Our target is a YozE family protein from Gammaproteobacteria.

Target sequence: MNQRKHEPSNFYVWLLKQTDQKSPIGDLAKDVKIDTFFPRAGSSIEPFKKYLMQKSVDSLVIQALEDAWLKYSESNTSEITGLTRP

Starting nanobody, numbered sequentially along the chain: QVQLQESGGGLVQAGGSLRLSCAASAAISSFKYVGWYRQAPGKERAAAAAANSEGVTYAADSVKGRFTISRDNAKNTVYLQMNSLKPEDTAVYYCAARQRFTSFSGYWGQGTQVTVSS

The predicted pose of the binder on its target:
Amino acid sequence: MNQRKHEPSNFYVWLLKQTDQKSPIGDLAKDVKIDTFFPRAGSSIEPFKKYLMQKSVDSLVIQALEDAWLKYSESNTSEITGLTRP
Amino acid sequence: QVQLQESGGGLVQAGGSLRLSCAASAAISSFKYVGWYRQAPGKERAAAAAANSEGVTYAADSVKGRFTISRDNAKNTVYLQMNSLKPEDTAVYYCAARQRFTSFSGYWGQGTQVTVSS
């Protein structure tokens, strides 16, 4: 549509690419893919964590979310540091 | 429609081992997730260990290296092998079978008591 210069480097888009991982992150990703109410945007872990806590998920799910956010943040660090001032 | 029945609980000395069993009345292969949860006195029910249908296992940090979940699809049975037991492992242990990682929707057993004496 009108987003030809938008770079999809958000957590939701990143997480959906993890569905084939044989790990808790992969299992989380598979559920997120079919959950039409899962938040699509956020600049921190908080909106995603709040959503899952409202569903009364267990601690293994929160652990997987935290691990996923850490991996996403590590993969996204080069984009953030690339915004340096001249 | 699916009934889960836990067994194998009891009293054990610290450092000992127990193996919990969970028999299902229907094919456990039809569930993506099986797990063991526990509720200690005065605490909320917490996940101890879980497994998906592809053999990925999950464990709470407090039990990693000590508890091992497994399933035998031919016997419709889920197991929890508990080694190096500690008094803080004292709890009612529940078996659960679910279709989604992020949902408590599913089937739960009635629980079996595990008591670890010091």
């Amino acid at each position: 549509m009108n987003q030809r210069k938008h770079e999809p480097s958000n957590f939701y888009v990143w997480l959906l690419k993890q569905t084939d991982q044989k790990s808790p992150i992969g299992d989380l990703a598979k559920d997120v893919k079919i959950d039409t109410f899962f938040p699509r945007a956020g600049s921190s872990i908080e909106p995603f964590k709040k959503y899952l806590m409202q569903k009364s998920v267990d601690s293994l799910v929160i652990q997987a979310l935290e691990d996923a956010w850490l991996k996403y943040s590590e993969s996204n660090t080069s984009e953030i540091t690339g915004l340096t001032r001249p | 429609q699916v009934q889960l029945q836990e067994s194998g609980g009891g009293l054990v000395q610290a450092g000992g081992s127990l193996r919990l069993s969970c028999a299902a009345s229907a094919a456990i292969s039809s569930f993506k997730y099986v797990g063991w949860y526990r509720q200690a006195p005065g605490k909320e029910r917490a996940a101890a260990a879980a497994a998906n249908s592809e053999g990925v296992t999950y464990a709470a940090d407090s039990v990693k290296g000590r508890f091992t979940i497994s399933r035998d699809n031919a016997k419709n049975t889920v197991y929890l092998q508990m080694n190096s037991l500690k008094p803080e492992d004292t709890a009612v242990y529940y078996c659960a079978a679910r279709q989604r990682f992020t949902s408590f929707s599913g089937y739960w057993g009635q629980g079996t008591q595990v008591t670890v004496s010091s």

Every structure and binding outcome we discuss is computed rather than measured.

## Mutant 1: A59W

All told, the A59W variant is predicted to bind the target no differently from the starting design. Alanine here in CDR2 only grazes target L60 and Q63, and the much larger tryptophan does the same. The extra bulk seems to find nothing to grip, so we keep alanine.

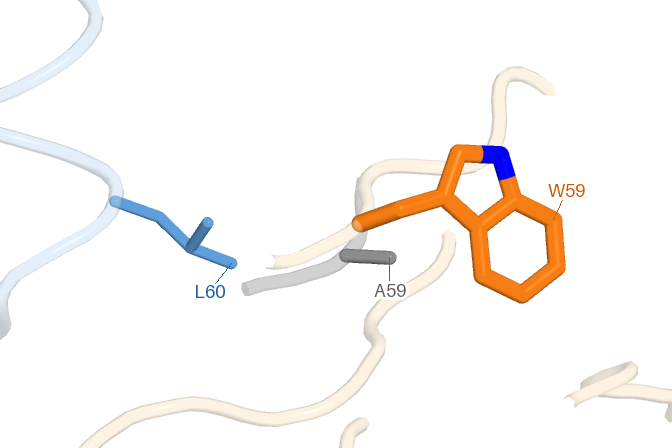
A59W beside target L60, with the old side chain gray, the new one orange and target residues blue. Each close-up shows one of several predicted models, with close polar atoms joined by dashes; the text follows the consensus of the predictions, so the two can differ.

## Mutant 2: N52H

In the presence of N52H, predicted binding appears diminished. The asparagine, also in CDR2, hydrogen-bonds to target D27 and rests against it. Histidine hardly reaches that aspartate, and binder V56 loses contact with target S23. Perhaps the ring fits poorly and disturbs the loop. Asparagine stays.

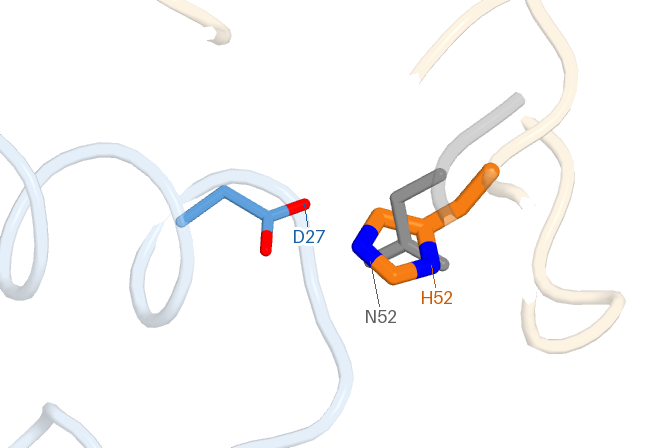
N52H with target D27.

## Mutant 3: N52T

The binder is changed by N52T. What follows for predicted binding is no net effect. Notice that threonine also gives up the hydrogen bond to target D27. That bond therefore looks dispensable, and histidine's trouble was more likely its size or shape. The starting design remains the running best.

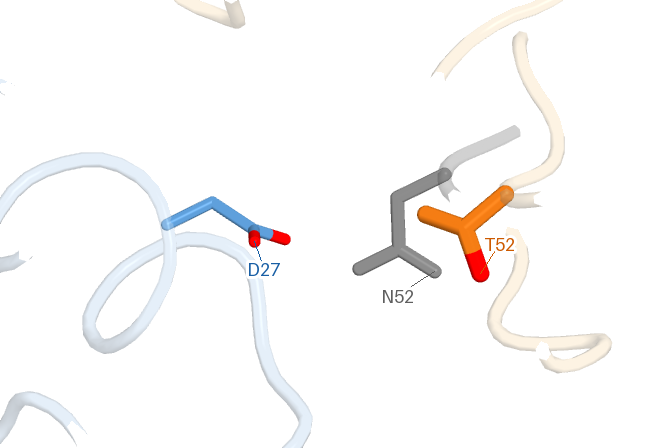
N52T alongside target D27.

## Mutant 4: F104Y

According to the structural model, F104Y leaves binding essentially unaffected. In CDR3, phenylalanine lies against target D58, whereas tyrosine lies against target S56. The added hydroxyl finds no hydrogen-bond partner, so we seem merely to exchange one contact for another. We leave this substitution behind.

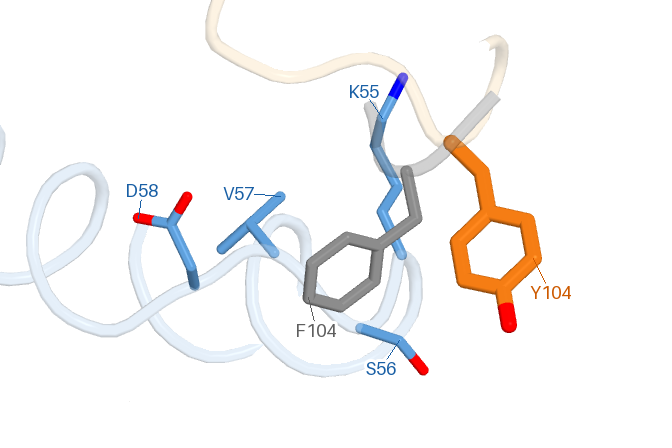
F104Y with target K55, S56, V57 and D58.

## Mutant 5: Y58H

With Y58H, the binder may well bind the target just as before, the prediction suggests. This CDR2 tyrosine sits against target P24 and D27 and hydrogen-bonds to the aspartate. Histidine, another polar ring, preserves all of that and also touches target L60. With no clear gain, we retain tyrosine.

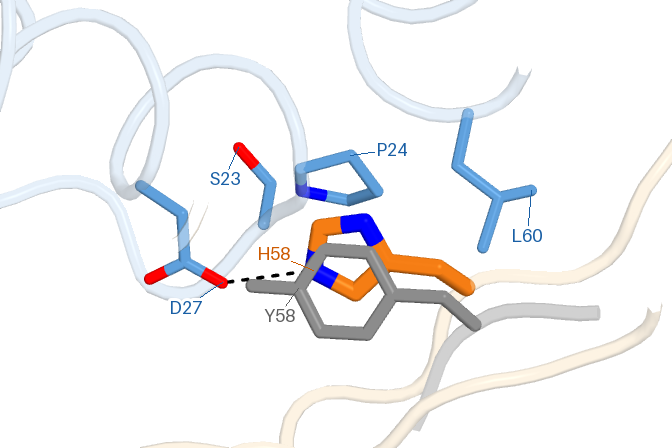
Y58H among target S23, P24, D27 and L60.

## Mutant 6: F104R

All told, the F104R variant is predicted to bind the target more strongly. Arginine trades phenylalanine's contact with target D58 for one with S56. Elsewhere, binder E54 meets target K22 and binder Y58 meets target L60, while binder Y33 lets go of target D27.

Tyrosine made the same local trade without benefit, so that alone cannot explain the gain. A positive charge near the acidic D58 may help, although no salt bridge appears. This becomes the running best.

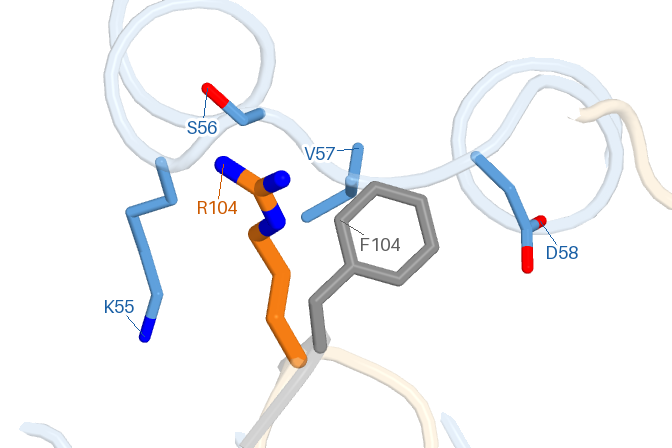
F104R beside the target stretch from K55 to D58.

## Mutant 7: F101R

In the presence of F101R, computed binding appears diminished. This CDR3 phenylalanine nestles against target D27, L28, V61 and A64, a largely hydrophobic helical patch, while its backbone hydrogen-bonds to target D31. Arginine keeps the backbone bond and the V61 contact, and forms a salt bridge with target D58, but abandons the rest. Binder T102 also loses target V61.

The salt bridge apparently cannot repay the lost nonpolar packing. We keep phenylalanine.

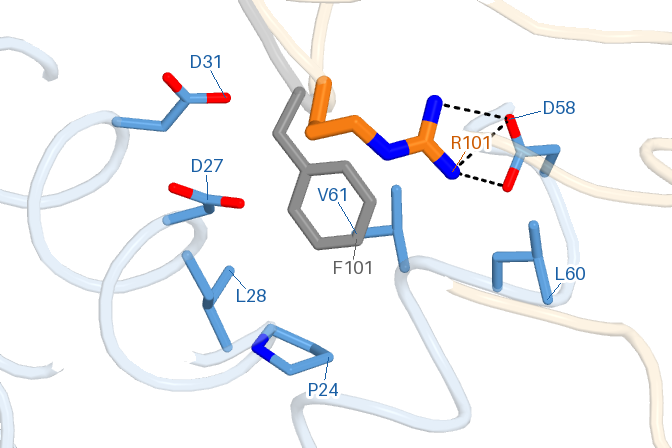
F101R amid target P24, D27, L28, D31, D58, L60 and V61.

## Mutant 8: T102V+R104I

The binder is changed by T102V+R104I, both in CDR3. What follows for predicted binding is impairment. Threonine hydrogen-bonds to target D31 through both backbone and side chain. Valine, lacking the hydroxyl, keeps only the backbone bond, and touches target L52 and K55 in place of V61. Isoleucine still meets target S56 but removes arginine's charge.

Either loss could matter, and we cannot separate them here. Neither substitution goes forward.

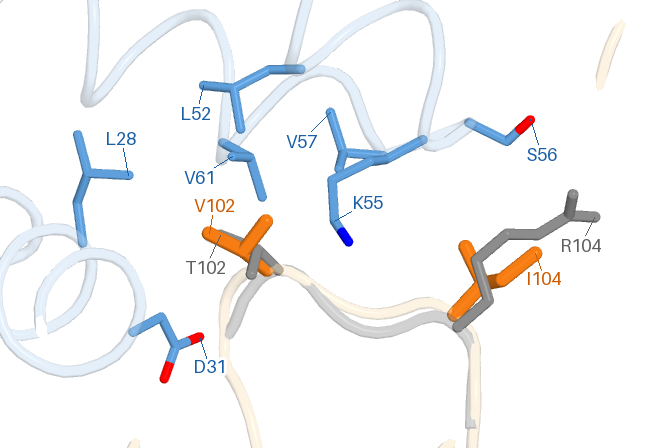
T102V+R104I with target residues including D31, L52, K55, S56 and V61.

## Mutant 9: V56I+R98Y

According to the structural model, V56I+R98Y increases binding to the target. In CDR2, valine touches target K22, S23 and P24, while isoleucine here touches only K22. In CDR3, arginine's salt bridge with target D58 disappears, and tyrosine makes no lasting contact. Binder Y33 regains its hydrogen bond and packing with target D27, though binder N52 and E54 lose some packing.

The direct contacts do not explain the gain, and we cannot credit either substitution alone. Both enter the running best.

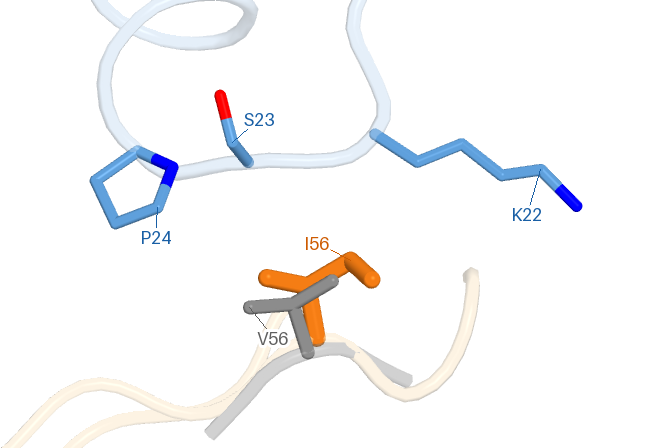
V56I with target K22, S23 and P24.

## Mutant 10: F101Y+T102V

With F101Y+T102V, the binder is expected to bind the target far less avidly. The model cannot settle on a placement, so we have no reliable new contacts to read. Tyrosine adds a hydroxyl to the ring that lay against target L28, V61 and A64, and valine removes the hydroxyl that bonded to target D31. Either could be responsible, and we discard both.

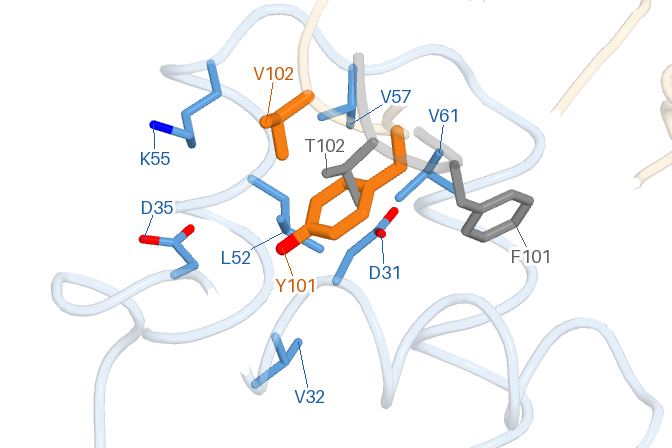
F101Y+T102V with target residues including D31, V32, L52, V57 and V61.

## Mutant 11: F101D

All told, the F101D variant is predicted to bind the target much more weakly. Again no dependable arrangement emerges, but this time a single substitution is responsible. A short, negative side chain would leave the hydrophobic patch uncovered and sit near target D27 and D31, which should repel it. Phenylalanine stays.

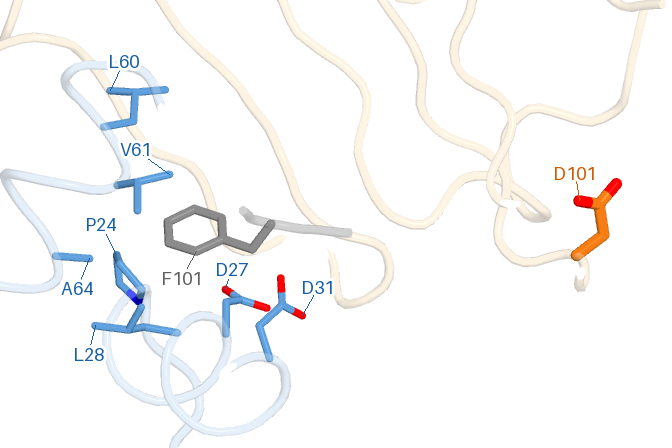
F101D laid onto the earlier design's pose, with target residues including D27, L28, D31, V61 and A64.

## Mutant 12: Y33R

In the presence of Y33R, modelled binding appears greatly diminished. This CDR1 tyrosine leans on target D27 and hydrogen-bonds to it. Arginine turns instead to target L60 and forms a salt bridge with target D58. Binder E54 gains a salt bridge with target K30, but binder R100 loses target I34 and approaches the like-charged target K55.

So we gain salt bridges and still fare worse, possibly because the surrounding interface shifts. We keep tyrosine.

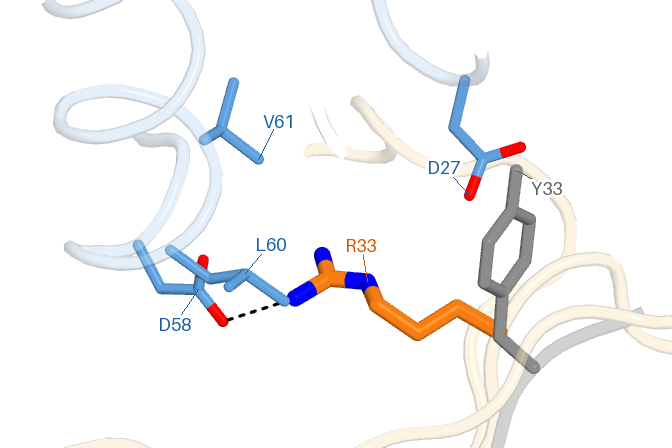
Y33R with target D27, D58, L60 and V61.

## Mutant 13: T102R

The binder is changed by T102R. What follows for predicted binding is severe impairment. Arginine forms salt bridges with target D31 and D35 and touches target V57 and V61, while binder R100 also pairs with D31. But threonine's hydrogen bonds to D31 vanish, as does the backbone bond from binder F101.

The long side chain probably pushes the loop out of its close fit around D31. Threonine remains.

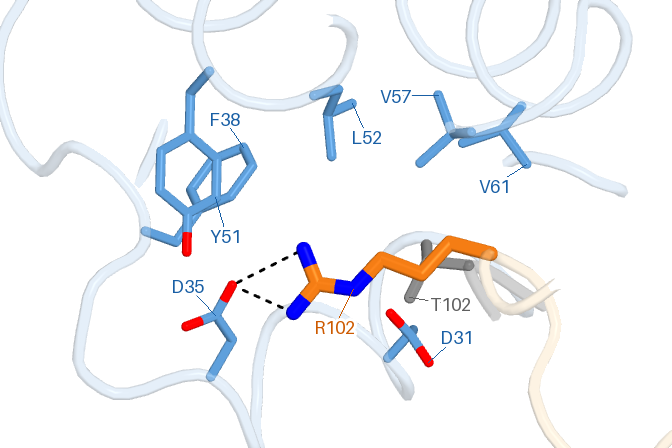
T102R with target residues including D31, D35, V57 and V61.

## Mutant 14: I56K

According to the structural model, I56K decreases binding to the target. Lysine keeps isoleucine's contact with target K22 and even adds a hydrogen bond to its backbone. However, we are placing a positive charge beside another lysine, which plausibly costs more than the bond returns. We stay with isoleucine.

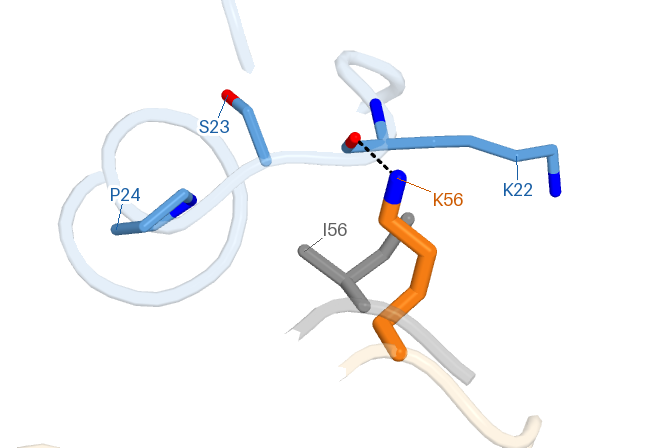
I56K next to target K22, S23 and P24.

## Mutant 15: S105K

With S105K, the binder may well bind the target more avidly, going by the prediction. Neither serine nor lysine at this CDR3 position touches the target consistently, so contacts offer no explanation. An effect on loop shape or a longer-range attraction to the target's aspartates is conceivable, but speculative. Lysine joins the running best.

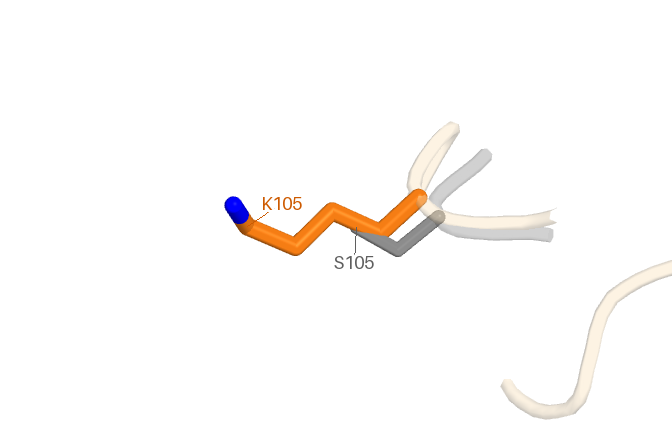
S105K, with no target residue close enough to be drawn.

## Mutant 16: Y58F

All told, the Y58F variant is predicted to bind the target no differently. Phenylalanine still rests on target P24 and D27, but loses the hydrogen bond to D27 and the contact with target L60, which binder F101 picks up. Taken with the histidine result, this suggests that a ring suffices here and the hydroxyl is optional. We carry on with tyrosine.

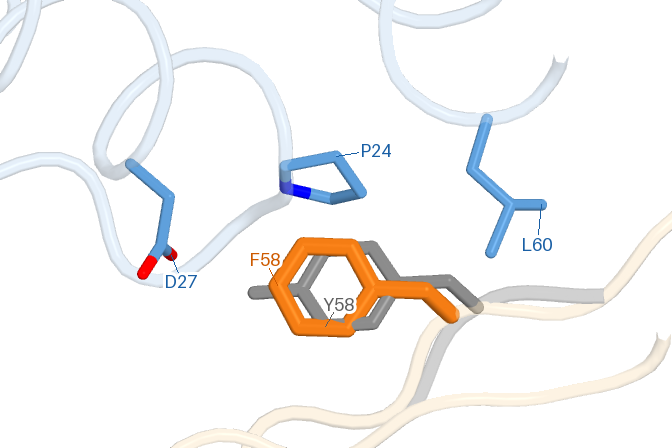
Y58F with target P24, D27 and L60.

## Mutant 17: R104F

In the presence of R104F, predicted binding appears diminished. In the running best, this arginine now hydrogen-bonds to the backbone of target S56 and V57 and lies against D58. The original phenylalanine cannot donate those bonds and only brushes D58, though binder T102 regains target V61.

This reversal supports the earlier gain and suggests that arginine suits the loop's exposed backbone oxygens. We keep it.

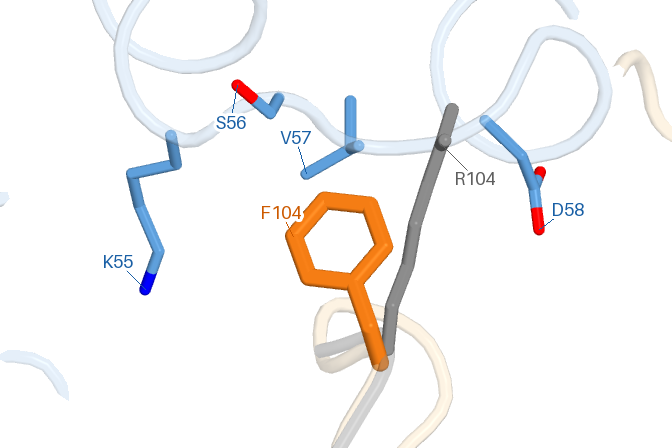
R104F alongside target K55, S56, V57 and D58.

## Mutant 18: Y58H+F101N

The binder is changed by Y58H+F101N. What follows for predicted binding is a large impairment. The model finds no trustworthy way to seat this mutant. Histidine at 58 was tolerated alone in an earlier design, so suspicion falls on the asparagine, which is small and polar where phenylalanine covered target L28, V61 and A64. We adopt neither.

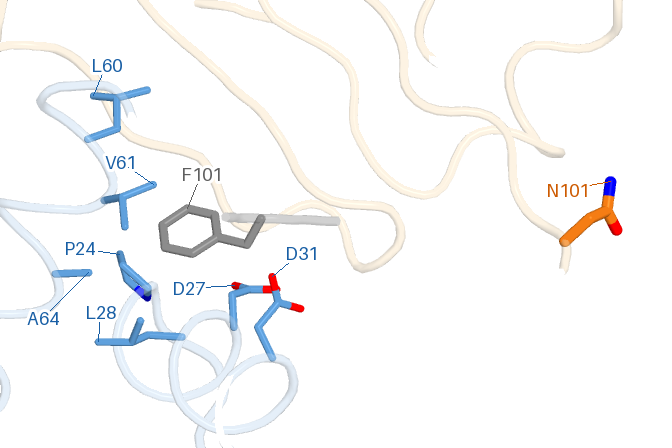
F101N laid onto the earlier design's pose, with target residues including D27, L28, V61 and A64.

## The resulting design

The overall best carries V56I+R98Y+F104R+S105K. It is predicted to bind far better than the starting design, and its interface is modelled with confidence.

Its sequence is: QVQLQESGGGLVQAGGSLRLSCAASAAISSFKYVGWYRQAPGKERAAAAAANSEGITYAADSVKGRFTISRDNAKNTVYLQMNSLKPEDTAVYYCAAYQRFTSRKGYWGQGTQVTVSS

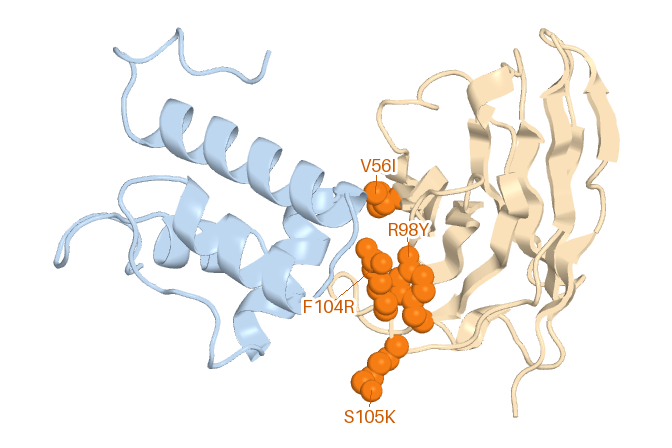
The whole final complex, with the target pale blue, the binder pale orange and side chains that differ from the start shown as orange spheres.

## What this target wants

The predictions favor, above all, a hydrophobic ring at binder 101 covering target L28, V61 and A64; every mutant that replaced this phenylalanine fared worse. Beside it they favor threonine at 102, small and able to hydrogen-bond, with the backbones of both residues holding target D31.

Around target D27, they favor tyrosine at binder 33, a compact side chain at 52 and a ring at 58. Binder 56 does better uncharged beside target K22, and arginine at 104 suits the target's S56 to D58 loop. Lysine at 105 helps without a visible contact, while isoleucine at 56 and tyrosine at 98 are supported only as a pair. Framework Y37 and A47 contact target D58, and R100 meets target D31 and I34, but these binder positions go untested.

What the predictions warn against is chasing the target's aspartates at the expense of fit. Arginine at binder 33, 101 or 102 makes new salt bridges, yet each weakens predicted binding. Preserve the hydrophobic packing and the hydrogen bonds to target D31 first, and add charge only where it leaves them intact.